Fitting a minibinder to a Nocardia protein surface

A protein surface that mixes small nonpolar side chains with charged and polar ones poses an awkward chemical problem. A binder gains by covering the nonpolar groups, but it pays for every polar group that it takes out of water and leaves without a partner. The site considered here, on a putative pyridoxamine 5'-phosphate oxidase domain-containing protein from Nocardia, has just this mixture: valine, proline and alanine lie among histidines, aspartates and arginines, spread over strands, loops and a helix.

The target sequence, which may be one domain of the protein, is: MNPEVKTDELARVIADYDLAHLITVGDNSLPRVVPVHPVPHSGRLHVPAPGSHTRDNVAARPAVSLVWAPREPTGYSLIVDGLGTLEDDQLVIAPTRAILHRVAAPGQVAAEGECGNDCRVIPL

The starting design is a helical minibinder of 75 residues: GVDLSQFSEETLRKAARILDAMAVGDYDEVLRIYAEEPEAWKAASALVAAYGLHGRQAAEEGAEEIREVIRRRNQ

Modelled complex:
């Protein structure tokens, strides 16, 4: 039997990106935004060595988001929402939604109730 | 830029291994090395951030930069 490791589609997509920004929510409802390199593993995203304020935010409010910028000016942003937990010295994020997002072409107008941008959901 | 002069050669070699693993998507190896020496992650991740938006290219270039630093130290 071939012991192939199943490639997670999110993990495969992340490999095409560089720096992410992690967004957590502080006590005053103010977001904290920090640069991170999330490491996909077993369906979750690991952020090693999170800063103390990031740890405090996640401990109080586990909802987090990650945003990777497009690799090219016309490329897609990768946006991942998830729930964070602290395991030892890592922040471990269970993704709940992952999308590729690109601003609509000039002149594009969304119909009522539709995303006005090019949005592609990544299966989790 | 990242000041690599503060890291030992052992730490830099592990950071280069992290970057090589990142370049090919071997994330199990990345986390394994992080567990061995968290300082190597600090060096590796700072280099990728300094090189910008091209993750695989940044990882490859960061690993080459580390190897060059090690070479200079051994002259």
């Amino acid at each position: 039997m071939n012991p192939e490791v199943k490639t997670d589609e999110l993990a495969r997509v992340i490999a095409d990106y560089d720096l992410a920004h992690l967004i957590t929510v502080g006590d005053n409802s103010l977001p904290r935004v920090v640069p991170v390199h999330p490491v996909p593993h077993s369906g979750r995203l690991h952020v090693p060595a999170p800063g103390s304020h990031t740890r405090d935010n996640v401990a109080a409010r586990p909802a987090v988001s990650l945003v990777w910028a497009p690799r090219e000016p016309t490329g897609y942003s990768l946006i991942v929402d998830g729930l964070g937990t602290l395991e030892d010295d890592q922040l471990v994020i269970a993704p709940t939604r992952a999308i590729l997002h690109r601003v609509a072409a000039p002149g594009q107008v969304a119909a009522e109730g539709e995303c006005g941008n090019d949005c592609r959901v990544i299966p989790l | 830029g990242v000041d690599l002069s503060q890291f030992s050669e052992e730490t830099l070699r592990k950071a280069a291994r992290i970057l090589d693993a990142m370049a090919v998507g071997d994330y199990d190896e990345v986390l394994r090395i992080y567990a061995e020496e968290p300082e190597a992650w600090k060096a590796a991740s700072a280099l990728v951030a300094a090189y910008g938006l091209h993750g695989r290219q940044a990882a490859e270039e960061g690993a080459e930069e580390i190897r060059e630093v090690i070479r200079r130290r051994n002259q």

Each trial alters the best design so far, called the parent sequence, and is compared with it. All structures, and all verdicts on whether a change helps, harms or leaves binding alone, come from computation rather than measurement.

The first trial makes the change G55M in the binder's fourth helix, and the variant is predicted to bind more weakly than the starting design. Neither version can be placed on the target with confidence, so there are no contacts to explain the difference. The parent sequence keeps Gly55.

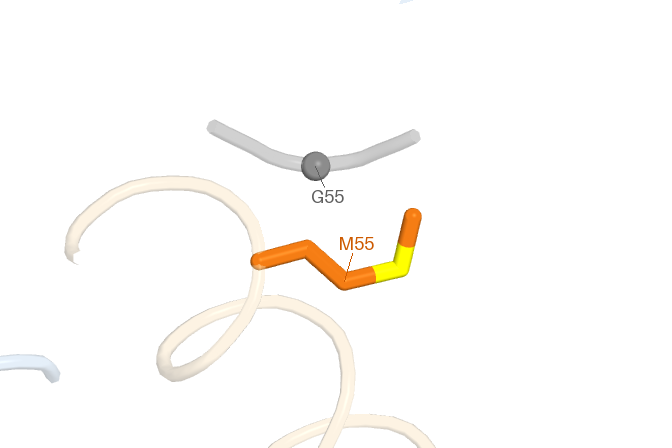
G55M is shown with the old binder laid onto the new pose, the old side chain gray and the new one orange; target residues are blue in close-ups, though none is near enough to draw here. In every panel, a dashed line is a polar contact in that particular model; the text follows the consensus of the predictions, so the two can differ.

With Y34F, in the second helix, the binder is predicted to bind more tightly. It now takes up a definite position, with its Phe34 resting against Pro48, Ala49, Asp89 and Gln90 of the target. The change removes only a hydroxyl group, which suggests that this patch welcomes an aromatic ring but lacks the room or a hydrogen-bond partner for a polar tip. Phe34 is carried forward.

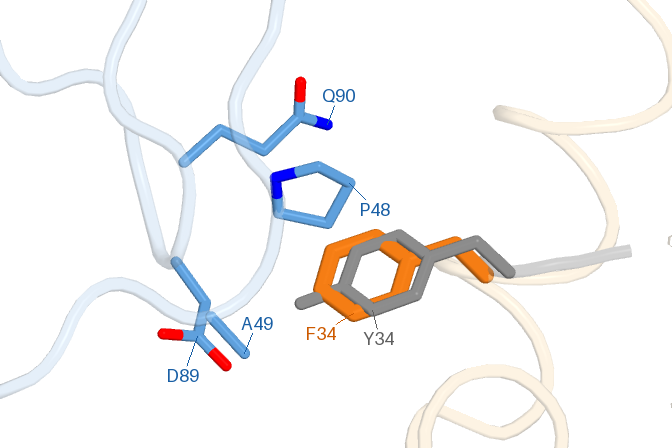
Y34F is shown with target residues Pro48, Ala49, Asp89 and Gln90.

The next trial, V30M, gives a design predicted to bind more weakly. In the parent sequence, Val30 sits one helical turn from Phe34 and touches the target's Val39. With methionine there, no reliable arrangement of the complex emerges. The longer side chain may not fit where the helix lies against the target's strand, and Val30 stays.

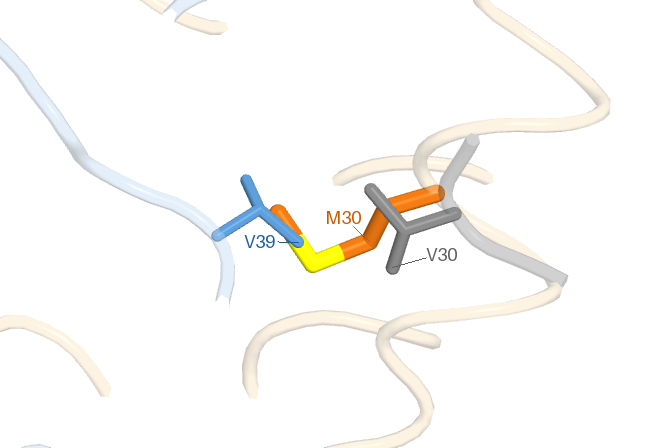
V30M is shown beside the target's Val39.

F34N is predicted to make the binder bind much more weakly. The ring that lay against the target's Pro48, Ala49, Asp89 and Gln90 gives way to a short polar amide, and the binder's position becomes uncertain. Asparagine probably covers too little of this patch and is costly to remove from water.

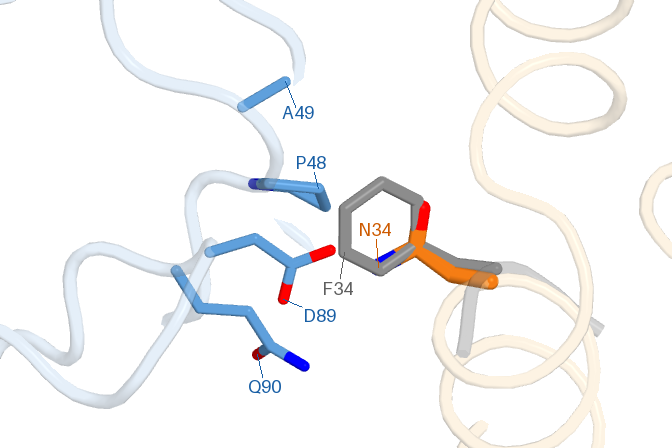
F34N appears with Pro48, Ala49, Asp89 and Gln90 of the target.

A variant carrying L31K, also in the second helix, is predicted to bind much more weakly. The binder's Leu31 nestles among the target's Val39, His41 and His46, whereas the lysine variant has no dependable placement. Histidine is polar, but its flat ring can pack against a leucine. Lysine would probably bring a charge into this sheltered spot with nothing to balance it.

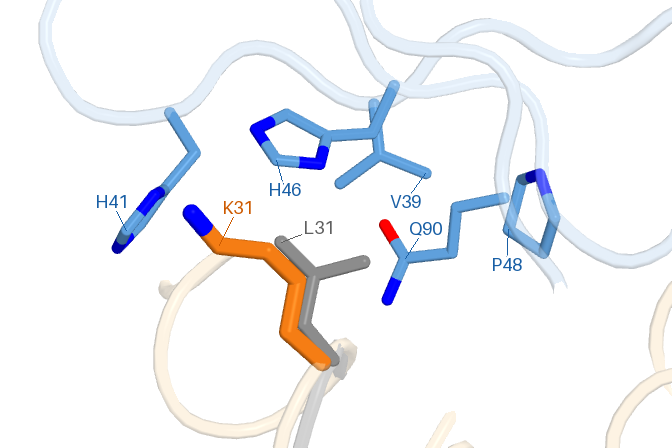
L31K is laid onto the earlier design's pose, near target residues Val39, His41, His46, Pro48 and Gln90.

When the change is F34T, the design is predicted to bind much more weakly. Phenylalanine's packing around the target's Pro48 and Ala49 is given up, and no clear binding mode takes its place. Threonine has a methyl group, but it is probably too short to reach across the patch, and its branching near the backbone is less comfortable in a helix.

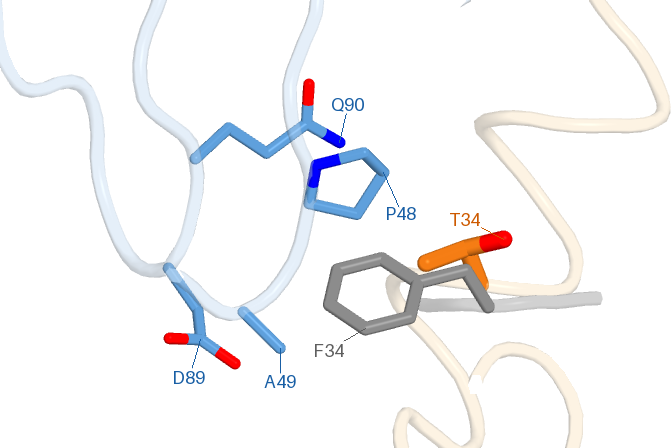
F34T is drawn among the target's Pro48, Ala49, Asp89 and Gln90.

S45L and H54E are tried together, and the pair is predicted to bind much more weakly. In the parent sequence, Ser45 of the third helix has a backbone hydrogen bond with the target's His37. His54, in the following loop, has one with the target's Asp18, and also hydrogen-bonds to and leans on the target's Arg71. The variant cannot be positioned reliably. Leucine might crowd His37, or glutamate might be repelled by Asp18, but this trial cannot separate the two.

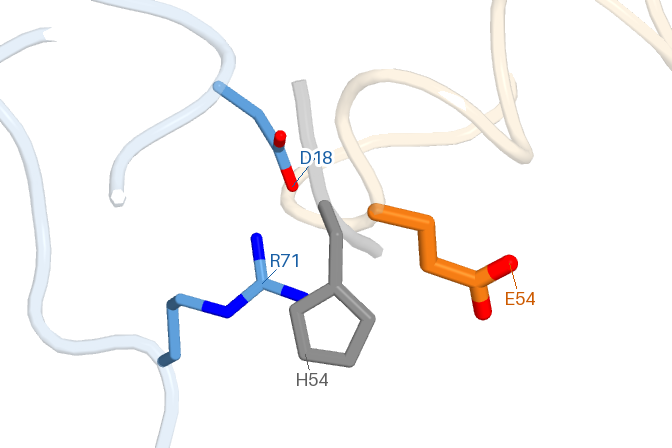
H54E is shown with target residues Asp18 and Arg71.

V48L and H54P are also tried together, and this pair is predicted to bind much more tightly. Leu48, in the binder's third helix, lies against the target's His37 as valine did. Pro54 gives up histidine's hydrogen bonds and rests on the target's Asp16 and Arg71. Elsewhere, the binder's Arg56 gains a backbone-to-backbone hydrogen bond with the target's Ala15, while its Ser45 loses the bond to His37.

Leucine may cover the histidine ring better, and proline may stiffen the loop in a shape that brings the two backbones together. Neither can take the credit alone, and both join Phe34 in the parent sequence.

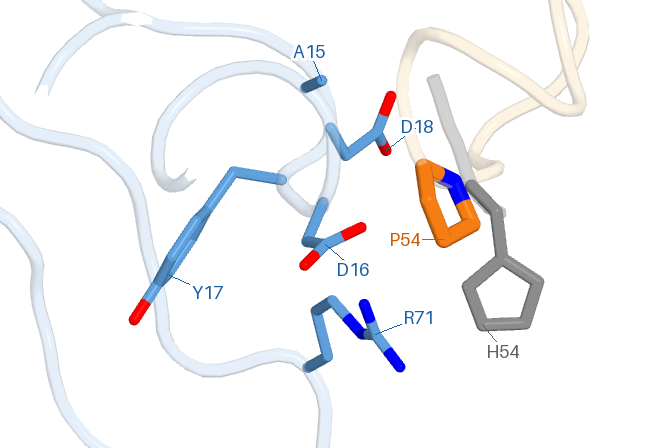
H54P is shown with target residues Ala15, Asp16, Tyr17, Asp18 and Arg71.

P54Y yields a binder predicted to bind much more weakly. Where proline sat against the target's Asp16 and Arg71, tyrosine leaves the whole complex poorly defined. It is both bulkier and freer in its backbone, so either crowding or a looser loop could be responsible.

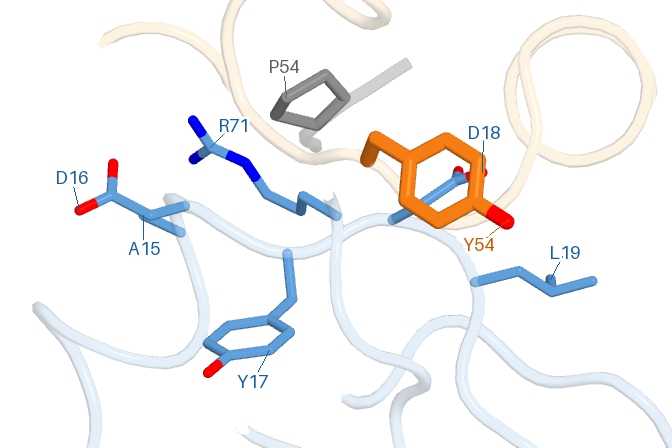
P54Y is laid onto the earlier design's pose, beside target residues Ala15 through Leu19 and Arg71.

After L48D, the design is predicted to bind more weakly. Asp48 still touches the target's His37 and even hydrogen-bonds to it, but it puts a negative charge close to the target's Asp18. The binder's Ser45 regains its bond to His37, while Pro54 loses contact with the target's Asp16 and Arg56 loses its backbone bond to the target's Ala15. Repulsion and a disturbed loop seem to outweigh the added hydrogen bonds.

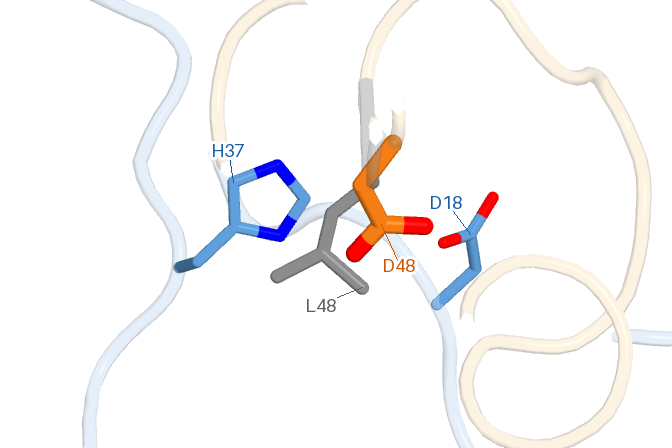
L48D appears with the target's Asp18 and His37.

The combination of F34N and W41A is predicted to bind much more weakly. Trp41, in the binder's third helix, spans the target's His37, Val39 and Pro48, and Phe34 meets that same proline. Without the two rings, the binder finds no settled position. Since F34N alone was already very damaging in an earlier parent sequence, the share due to W41A is unknown.

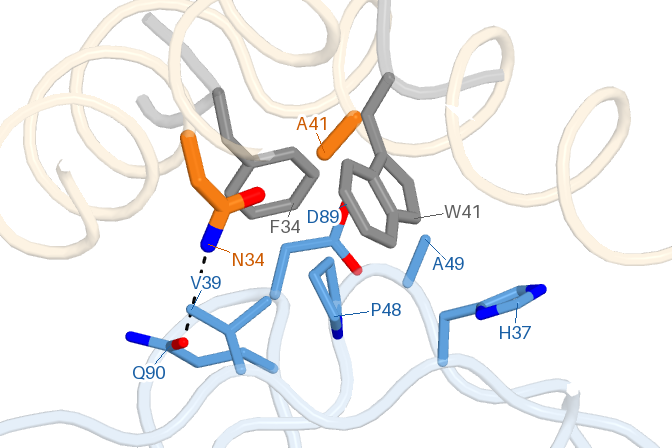
F34N and W41A are shown with target residues His37, Val39, Pro48, Ala49, Asp89 and Gln90.

G55M, tried now on the current parent sequence, is predicted to bind much more tightly. Gly55 makes a backbone-to-backbone hydrogen bond with the target's Tyr17. Met55 keeps it, adds another with the target's Ala15 and packs against that alanine too. The same change was unfavorable in the starting design, so methionine probably helps only once the rest of the binder holds this segment against the target. Met55 is carried forward.

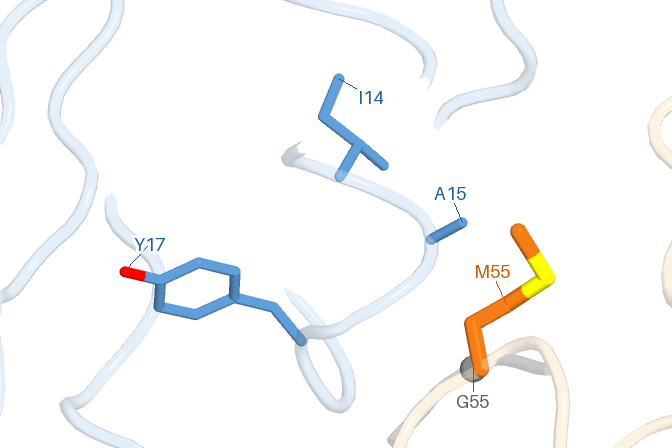
G55M is shown with target residues Ile14, Ala15 and Tyr17.

With P54E, the binder is predicted to bind much more weakly. Proline's contacts with the target's Asp16 and Arg71 give way to an uncertain complex. Glutamate might look like a partner for Arg71, but the target's Asp16 and Asp18 are also close. Because uncharged tyrosine fares badly too, the loss of proline's compact, rigid ring may matter as well as charge.

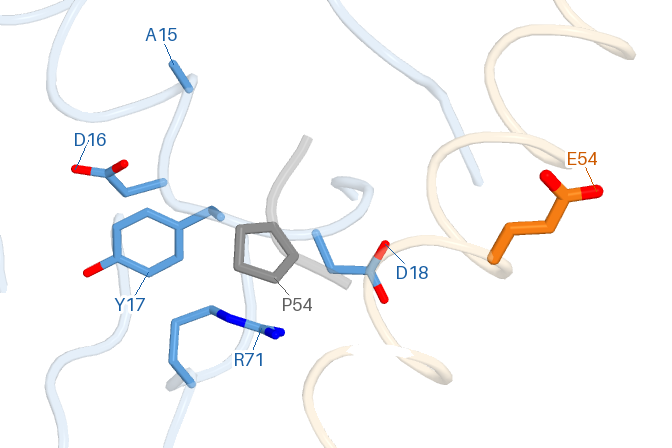
P54E is laid onto the earlier design's pose, near target residues Ala15 through Asp18 and Arg71.

The L48N variant is predicted to bind more weakly. Asn48 stays against the target's His37, which also picks up a backbone hydrogen bond with the binder's Ser45 and a contact with the binder's Ala49. These additions do not explain the decline. Taken with L48D, the result suggests that a nonpolar side chain suits this position better than a polar one of similar size.

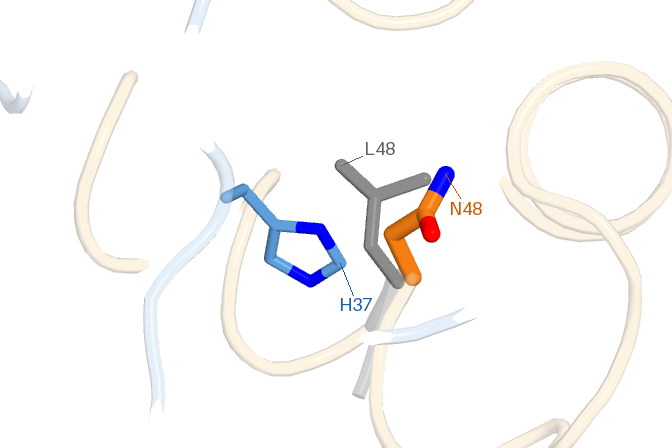
L48N is drawn next to the target's His37.

L47Y, in the third helix, gives a design predicted to bind much more weakly. Neither leucine nor tyrosine makes lasting contact with the target here, yet the binder's Met55 loses its backbone bond to the target's Ala15. The effect is presumably indirect, perhaps because the larger ring shifts the packing of the binder's own helices.

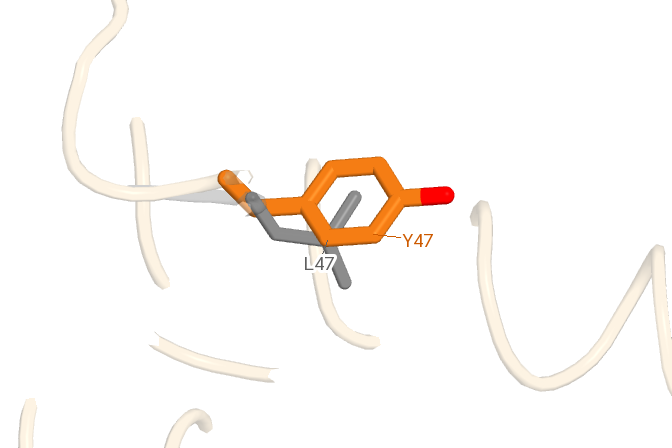
L47Y is shown with no target residue close enough to be drawn.

A binder with F34E is predicted to bind much more weakly. It loses the ring that met the target's Pro48, Ala49, Asp89 and Gln90, and it can no longer be placed with confidence. Repulsion from Asp89 may contribute, but the simplest reading of all the variants at this position is that the patch prefers a large, wholly nonpolar side chain.

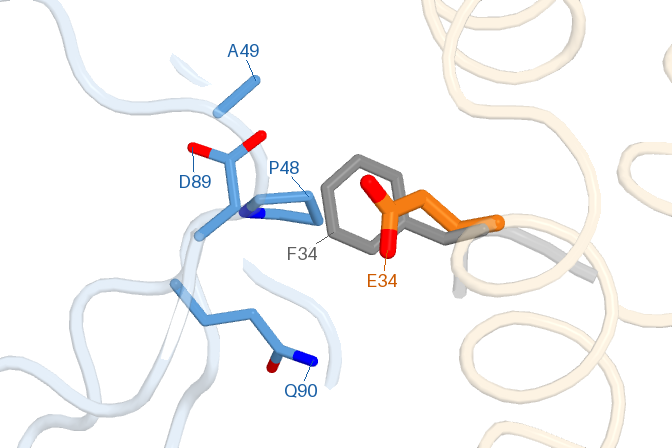
F34E is laid onto the earlier design's pose, with target residues Pro48, Ala49, Asp89 and Gln90.

V30I is predicted to make the design bind much more weakly. Ile30 touches the target's Val39 just as valine does, but the binder's Met55 and Arg56 both lose their backbone bonds to the target's Ala15. One extra carbon may tilt the binder enough to disturb another part of the interface. Like V30M, this points to limited room at position 30.

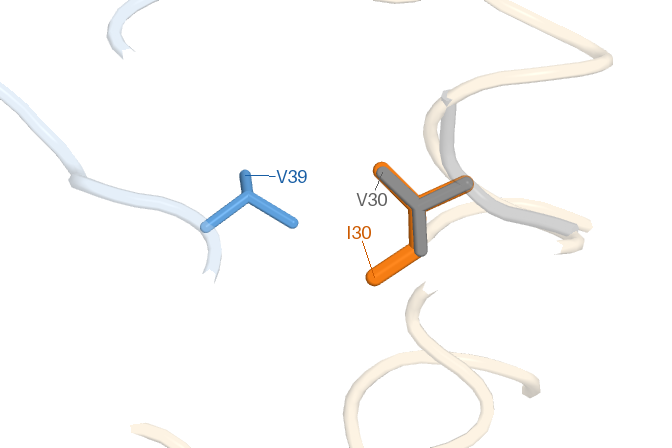
V30I appears beside the target's Val39.

With V24R, in the first helix, predicted binding is essentially unchanged. Neither side chain has a persistent contact with the target, which probably explains why so large a shift in size and charge is tolerated. The parent sequence keeps Val24.

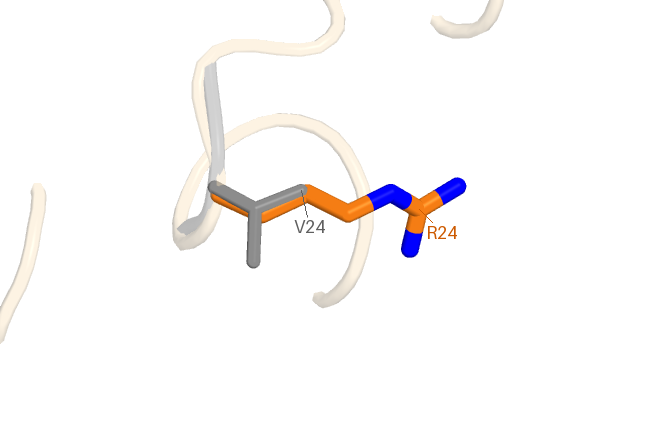
V24R is shown without target residues, as none lies near enough.

L53K, in the loop before the fourth helix, is predicted to bind about as tightly as the parent sequence. Leu53 only grazes the target's Tyr17, Asp18 and Arg71, and Lys53 brushes Tyr17 and Asp18 without forming a salt bridge. The binder's Pro54 loses its contact with Arg71 at no evident net cost. The change is not kept.

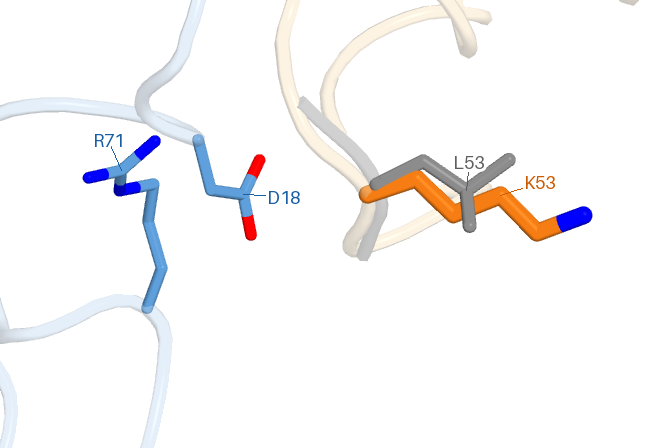
L53K is shown with target residues Asp18 and Arg71.

The best design of the series carries Y34F, V48L, H54P and G55M, and it is predicted to bind much more tightly than the start, with a confidently modelled interface. Its sequence is: GVDLSQFSEETLRKAARILDAMAVGDYDEVLRIFAEEPEAWKAASALLAAYGLPMRQAAEEGAEEIREVIRRRNQ

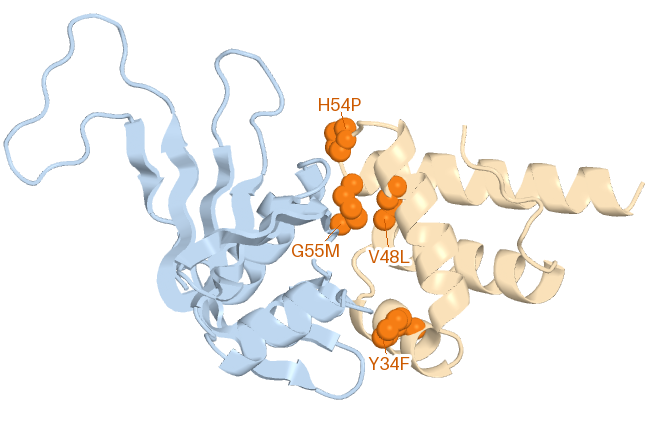
The whole final complex is shown with the target pale blue, the binder pale orange and the side chains that differ from the start as orange spheres.

Against this target, the predictions favor a closely fitted nonpolar face over the strands and the loops beside them. On the binder, that means phenylalanine at 34 for the patch around the target's Pro48, leucine at 31 for its Val39, His41 and His46, and a small valine at 30. The binder's Trp41 and Tyr27 also cover the target's Val39, and its Asp28 hydrogen-bonds to the target's His41, though none of these is tested alone.

Across the rest of the site, the predictions favor leucine at 48 against the target's His37, proline at 54 and, with those and Phe34 in place, methionine at 55. In this arrangement the backbone of the binder's Met55 and Arg56 bonds to the target's Ala15, Met55 also bonds to its Tyr17, and Arg56 forms a salt bridge with its Asp16.

Binder positions 24 and 53 each tolerate a positive charge without predicted gain. The changes to avoid are polar or charged side chains at 31, 34 and 48, extra bulk at 30, tyrosine at 47, and tyrosine or glutamate in place of Pro54.